Scientist: The target is a homolog of the endonuclease VapC from Haloferacales.

Target sequence: MGQVTVVFDTNVLISGFGFGGKPKECIDLAVMGYVQMVISEDALDEFRRVLTYDRLPFDEEEQQTLPDDLIRLTGAKVINPEVSVEVIEDDPDDDVFLECALAAGADYIVSGNDHLLDEHPFRGIKIVEPAEFLTLIRD

Starting nanobody sequence: EVQLVESGGGLVQPGRSLTLSCAASGFNIDGSILGWYRQAPGKQRELVAAIIDRSTGYADSVKGRFTISRDNAKNSIYLQMNSLRPEDTALYYCAAQKTRRKRDEYWGQGTQVTVSS

Predicted starting complex, target first:
Amino acid sequence: MGQVTVVFDTNVLISGFGFGGKPKECIDLAVMGYVQMVISEDALDEFRRVLTYDRLPFDEEEQQTLPDDLIRLTGAKVINPEVSVEVIEDDPDDDVFLECALAAGADYIVSGNDHLLDEHPFRGIKIVEPAEFLTLIRD
Amino acid sequence: EVQLVESGGGLVQPGRSLTLSCAASGFNIDGSILGWYRQAPGKQRELVAAIIDRSTGYADSVKGRFTISRDNAKNSIYLQMNSLRPEDTALYYCAAQKTRRKRDEYWGQGTQVTVSS
Repeated sequence: MGQVTVVFDTNVLISGFGFGGKPKECIDLAVMGYVQMVISEDALDEFRRVLTYDRLPFDEEEQQTLPDDLIRLTGAKVINPEVSVEVIEDDPDDDVFLECALAAGADYIVSGNDHLLDEHPFRGIKIVEPAEFLTLIRD
Repeated sequence: EVQLVESGGGLVQPGRSLTLSCAASGFNIDGSILGWYRQAPGKQRELVAAIIDRSTGYADSVKGRFTISRDNAKNSIYLQMNSLRPEDTALYYCAAQKTRRKRDEYWGQGTQVTVSS
């Protein structure tokens, strides 16, 4: 009931599964049940799409299975926000994460993207980098 | 419109260093997935290094010797190559993704690095 609710942006997911490090540690908190991940259908579609990009180190099997594995391993709640925002003019694709967090009443958005980080705090939602998120949750 | 222009390649002796630069125009590199790739004659193009936000990944063959970085203010990506070896000889490309909503990749023309006595 009082569990922390978090939205991870696509770059956190891609870097966590592809490279590890602090982004992976953040995802692992959700896998272990310390935080509740929420993701919108639009953000999940973006994750599926970005996984297929030739520049990234995901083979065809990973590209096909990681989206389902993400949901299964983290227990993420998939939602479909009915609210729309136009906040991030330089990269409107990032509004998806603000919309998801608003609709879910999330406590955090975790992102390394300055466009998102510069919006902190957004209507009571904290937007923090992976390293900061880990510090805040592990306290 | 969108352009990636590599520079800094050249002929160097083994053991020396080079810095490659990639200047991006037509989009903002912040939030983008960025990387360096190389292709030696007769070989497939391979990932050398990638950077997403603060996270970096490297091919095993270059780990510990090469460092990828970016400068958002200059809209540029860099590859610092130390302890160069003859097998690092290749055409080096930078690559970037403009948006995440479409499969929208951009590649530079490449800069040649030749490591030879």

Every complex here is a computed model, and every binding outcome is a prediction rather than a measurement.

In what direction, if any, would I52K in the binder's CDR2 move binding?

Colleague: Sharply downward, in the prediction. Binder I52 rests against target N11, I14, S15 and F19, whereas the lysine variant finds no reliable placement on the target. That patch is uncharged and partly greasy, so burying a positive charge there is probably costly. The starting design remains the current lead.

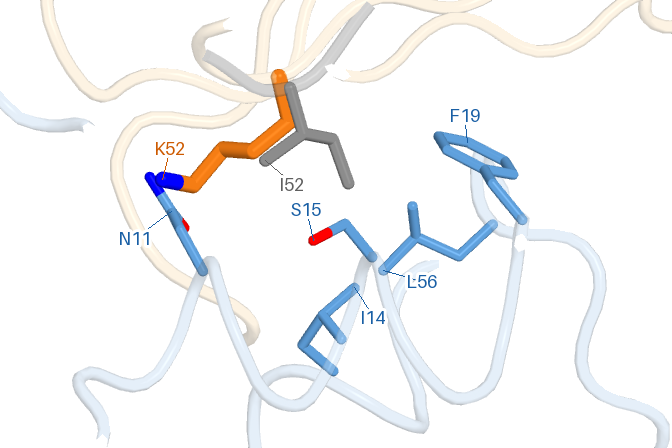
I52K, laid onto the starting pose near target N11, I14, S15 and F19, with the old side chain gray, the new one orange and target residues blue. Here and below, any dashes link polar atoms that lie close in one sampled model; the text follows the consensus of the predictions, so the two can differ.

Scientist: Tell me if D53Y, next door, compromises binding.

Colleague: Yes, predicted binding is badly compromised, and the edit is dropped. Binder D53 lies against target N11 and G112, close to the like charge of target D9. Tyrosine removes that charge, but no trustworthy complex emerges. Its ring may simply be too large for the space.

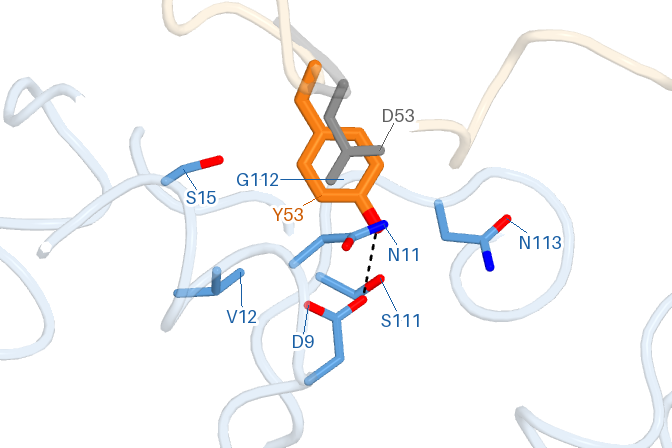
D53Y near target D9, N11, G112 and N113.

Scientist: Does binding get worse or better with I33V in CDR1?

Colleague: Much better, the prediction says. Binder I33 touches target R55 and L56, with a backbone hydrogen bond to R55. Valine, one carbon smaller, loses that bond but keeps both neighbors and adds target Y53. In the binder's framework, L47 now meets target R55, and Y37 shifts its hydrogen bond from that arginine's backbone to its side chain. The smaller residue may let the surfaces settle together more comfortably. This variant becomes the current lead.

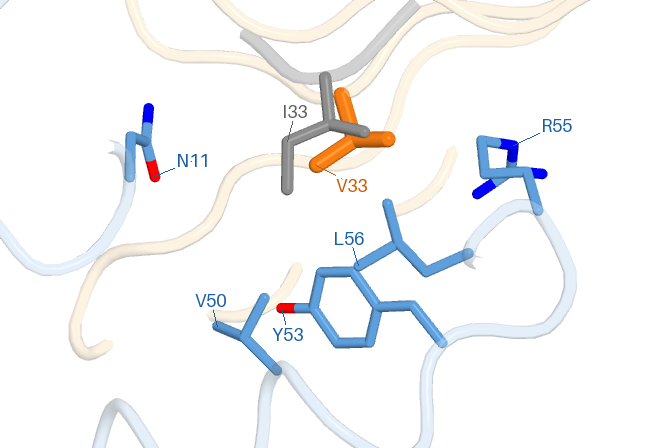
I33V beside target Y53, R55 and L56.

Scientist: On that background, is T99H in CDR3 an upgrade or a downgrade?

Colleague: Neither; it is predicted to be a sideways move. Binder T99 hydrogen-bonds to target N11, touches V50 and bonds to R49 through its own backbone. Histidine keeps the first two contacts, loses the third and leans on target T10 and E46. The gains and losses seem to cancel, and threonine stays.

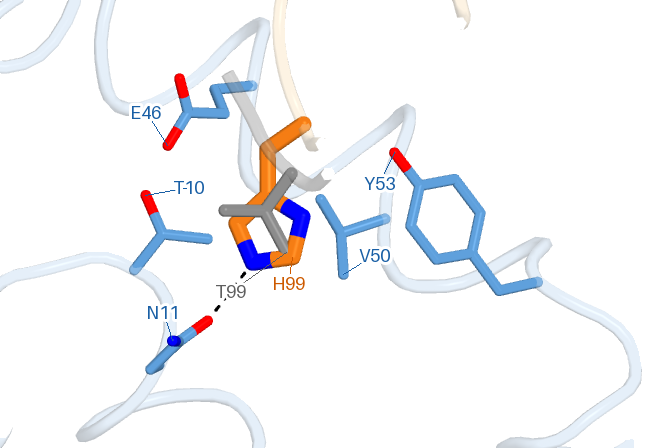
T99H among target T10, N11, E46 and V50.

Scientist: Is R54S in CDR2 an improvement or a regression over the current lead?

Colleague: Neither; modelled binding is on par. Binder R54 forms a salt bridge with target E129, while serine has no lasting contact with the target. The bridge apparently adds little, as often happens when water competes for both charges. The edit is not kept.

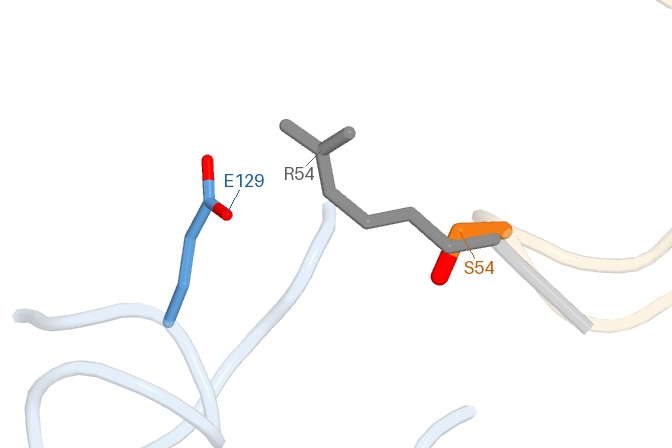
R54S near target E129.

Scientist: Which way, if any, would D53S move binding?

Colleague: A long way down, as computed, so aspartate stays. Serine gains a hydrogen bond to target N113 but gives up the aspartate's packing against G112. Since tyrosine also fares poorly, this CDR2 position may need an intermediate size, long enough to reach the target without crowding it.

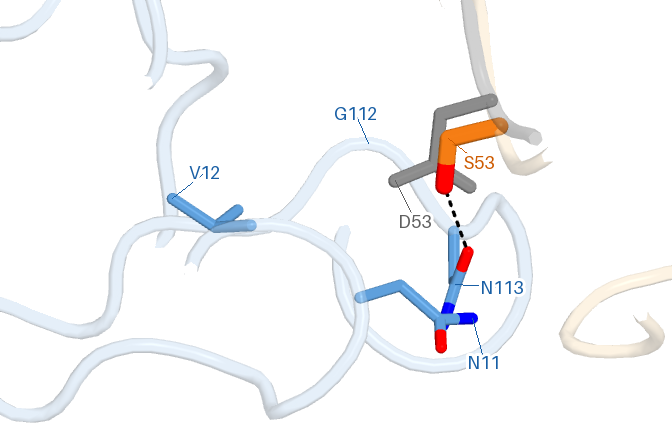
D53S beside target N11, G112 and N113.

Scientist: Tell me if R100T in CDR3 compromises binding.

Colleague: Yes, binding is predicted to weaken. Binder R100 forms salt bridges with target D9, E46 and D94 and lies against D93 and F97. Threonine retains only the backbone hydrogen bond to target R49. A short, neutral side chain presumably cannot serve this acidic pocket, so the current lead keeps arginine.

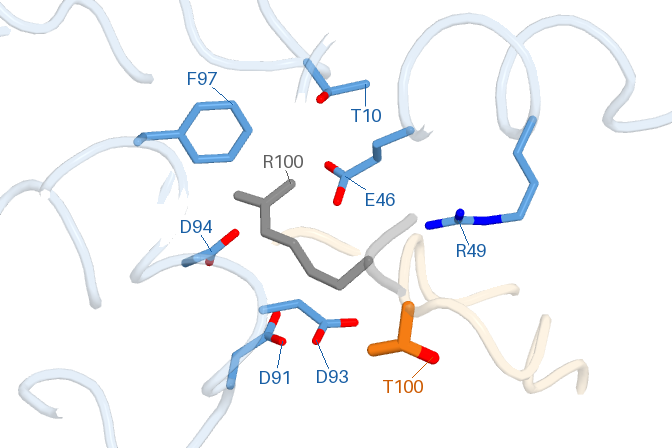
R100T among target E46, R49, D93, D94 and F97.

Scientist: Can you tell me whether binding gets worse or better with V33Q?

Colleague: Far worse, most likely, going by the model. Glutamine hydrogen-bonds to target N11 and R55 and still touches R55, but loses valine's packing with Y53 and L56. Elsewhere in CDR1, binder N28 lets go of target H115. New polar bonds appear to be a poor exchange for a compact nonpolar fit, and valine stays.

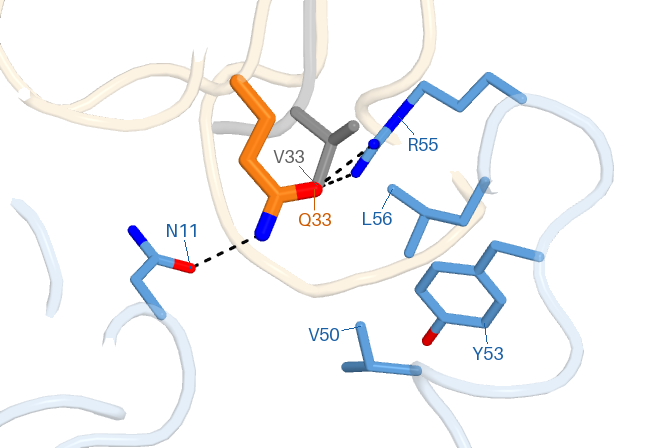
V33Q near target N11, Y53, R55 and L56.

Scientist: Is G57V in CDR2 an upgrade or a downgrade?

Colleague: A large predicted downgrade, and it is set aside. Binder G57 only grazes target F19, and with valine the model cannot place the binder with confidence. A side chain may crowd that ring, or the binder may need backbone angles that glycine adopts most easily.

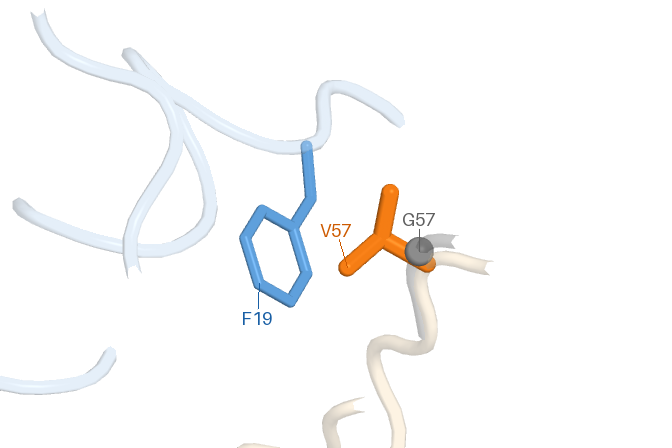
G57V beside target F19.

Scientist: Against the current lead, is R100Y an improvement or a regression?

Colleague: A severe regression in computed binding. Tyrosine touches only target D93, and the arginine's salt bridges are gone. Binder K98 picks up a bridge to target D91, which evidently does not compensate. Taken with threonine, this suggests that the pocket wants positive charge on a long side chain, and bulk is no substitute. Arginine stays.

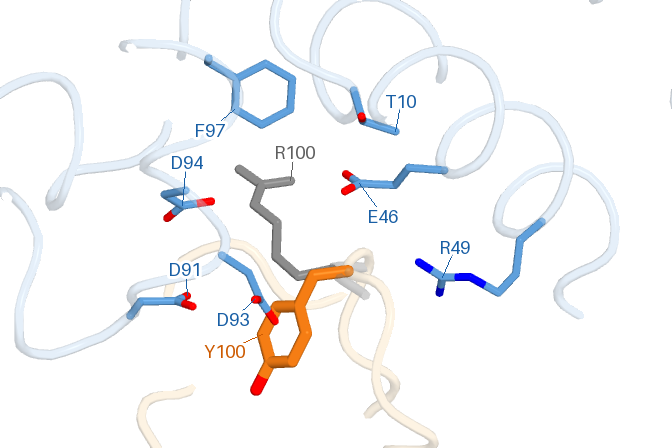
R100Y among target E46, D91, D93, D94 and F97.

Scientist: In what direction would G35P in CDR1 move binding, if at all?

Colleague: Steeply downward, by the prediction, so glycine is retained. Binder G35 scarcely reaches target R55. Proline presses against it, but binder N28 loses target H115 and binder D30 loses target N113. Proline restricts the backbone and lacks an amide hydrogen, so it may distort the support for CDR1.

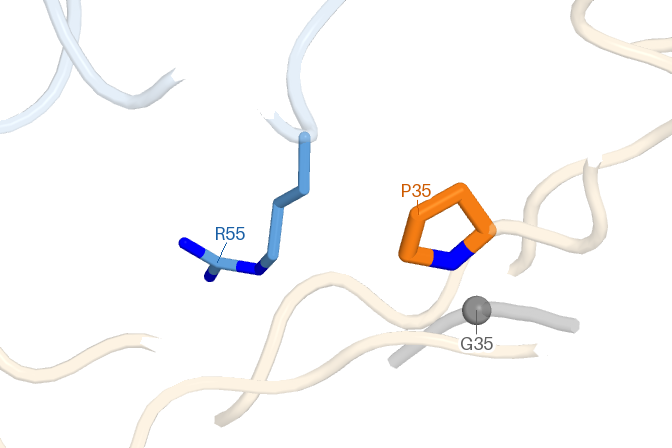
G35P beside target R55.

Scientist: Does R101G in CDR3 compromise binding?

Colleague: It doesn't; it strengthens predicted binding. In the current lead, binder R101 merely brushes target E46, R49, D93 and V96, and glycine still brushes the first three. Neighboring binder R100 gains packing against target E46 while losing its backbone bond to R49, and binder D53 gains a hydrogen bond to target N11. Shedding a little-used side chain may free the loop to adjust. The current lead is now I33V+R101G.

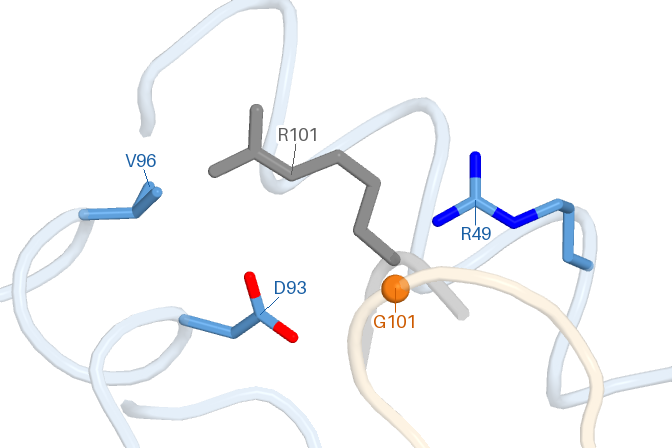
R101G near target R49, D93 and V96.

Scientist: Is binding worse or better with I52T added?

Colleague: Much worse is the expectation. Threonine hydrogen-bonds to target S15 and still meets F19, but loses isoleucine's contacts with N11 and I14. Binder G31 and T99 also lose their hydrogen bonds to target N11. Like the lysine trial, this points to a need for a substantial hydrophobic side chain, and isoleucine stays.

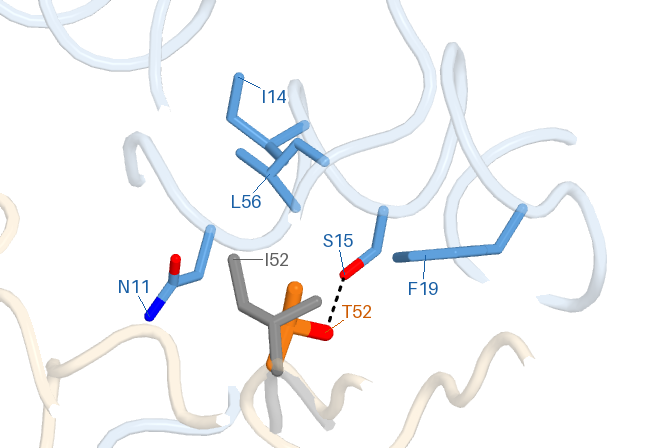
I52T among target N11, I14, S15 and F19.

Scientist: Would D53N be an upgrade or a downgrade?

Colleague: Neither; the model makes it a sideways move, and the current lead stands. Asparagine trades a hydrogen bond to target N11 for one to N113, removes the like charge near D9 and preserves the packing against G112. Serine also bonds to target N113 but lacks that packing, so size and shape probably matter more here than charge.

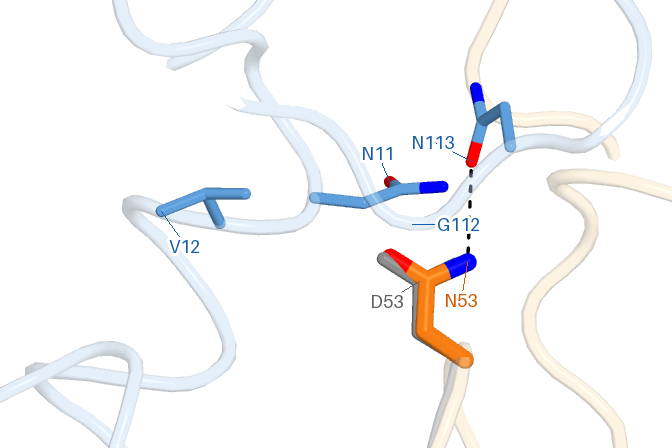
D53N beside target N11, G112 and N113.

Scientist: Is G57N an improvement or a regression?

Colleague: A regression in predicted binding, so it is not carried forward. Asparagine makes fuller contact with target F19 than glycine does, while binder D53 loses its hydrogen bond to target N11. With both a polar and a nonpolar replacement faring worse, this position seems best left without a side chain.

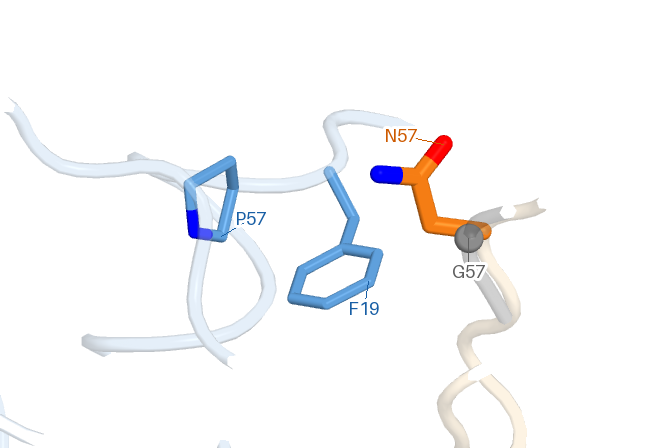
G57N near target F19 and P57.

Scientist: Where, if anywhere, would R103G in CDR3 move binding?

Colleague: Upward, in the prediction. Binder R103 makes only glancing contact with target R49, T52 and Y53, and glycine still skims R49 and Y53. Binder T99 gains packing against target T10 and E46, although binder D53 loses its bond to target N11. The benefit may come from a more pliable loop, or from less positive charge near target R49. The edit joins the current lead.

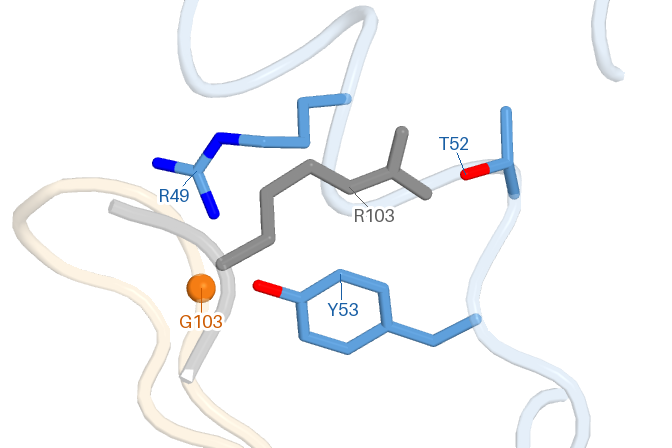
R103G near target R49, T52 and Y53.

Scientist: Tell me whether S55N in CDR2 compromises binding.

Colleague: Yes, modelled binding suffers, and serine stays. Both side chains lie against target F19, and asparagine even adds a hydrogen bond to S15. Over in CDR3, binder G101 loses a backbone bond to target D93, but the local contacts do not explain the decline.

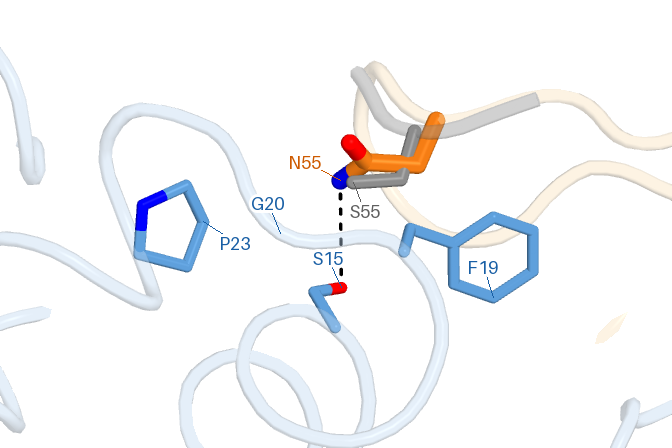
S55N beside target S15, F19, G20 and P23.

Scientist: Does binding get worse or better with K98R in CDR3?

Colleague: Most likely neither, according to the prediction. Either residue hydrogen-bonds through its backbone to target Y53. Arginine adds a salt bridge to target D91 with no evident benefit, so lysine is retained.

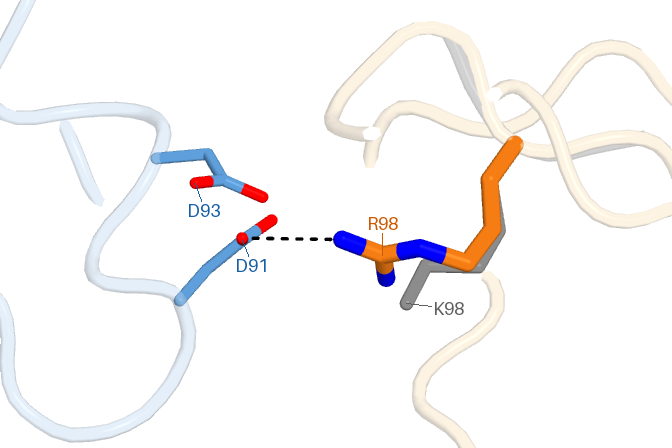
K98R near target D91 and D93.

Scientist: Which design ranks highest overall?

Colleague: I33V+R101G+R103G, whose predicted binding is far better than the starting design's and whose interface is modelled with confidence.

Its sequence is: EVQLVESGGGLVQPGRSLTLSCAASGFNIDGSVLGWYRQAPGKQRELVAAIIDRSTGYADSVKGRFTISRDNAKNSIYLQMNSLRPEDTALYYCAAQKTRGKGDEYWGQGTQVTVSS

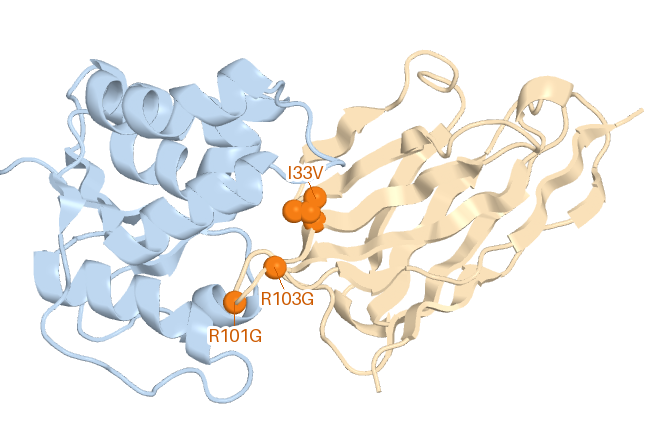
The whole final complex, with the target pale blue, the binder pale orange and the I33V+R101G+R103G positions as orange spheres.

Scientist: What does this target want from a binder?

Colleague: The predictions favor well-fitted hydrophobic side chains at two binder positions: valine at 33, against target Y53, R55 and L56, and isoleucine at 52, against target N11, I14 and F19. They also favor arginine at binder 100, reaching the acidic pocket of target D9, E46 and D94. Around these, binder N28 and D30 hold the region of target D114 and H115, while binder Y37, Q97 and E105 engage target R55, though no trial varies them.

Elsewhere on the binder, the models prefer aspartate or asparagine at 53, serine over asparagine at 55, and glycine over the alternatives tried at 35, 57, 101 and 103. Positions 54, 98 and 99 each tolerate the one replacement tried. What the predictions disfavor is a polar or charged side chain at 33 or 52, a neutral one at 100, and added bulk at the glycines. An extra hydrogen bond or salt bridge is not enough to justify an edit, especially when it costs existing packing.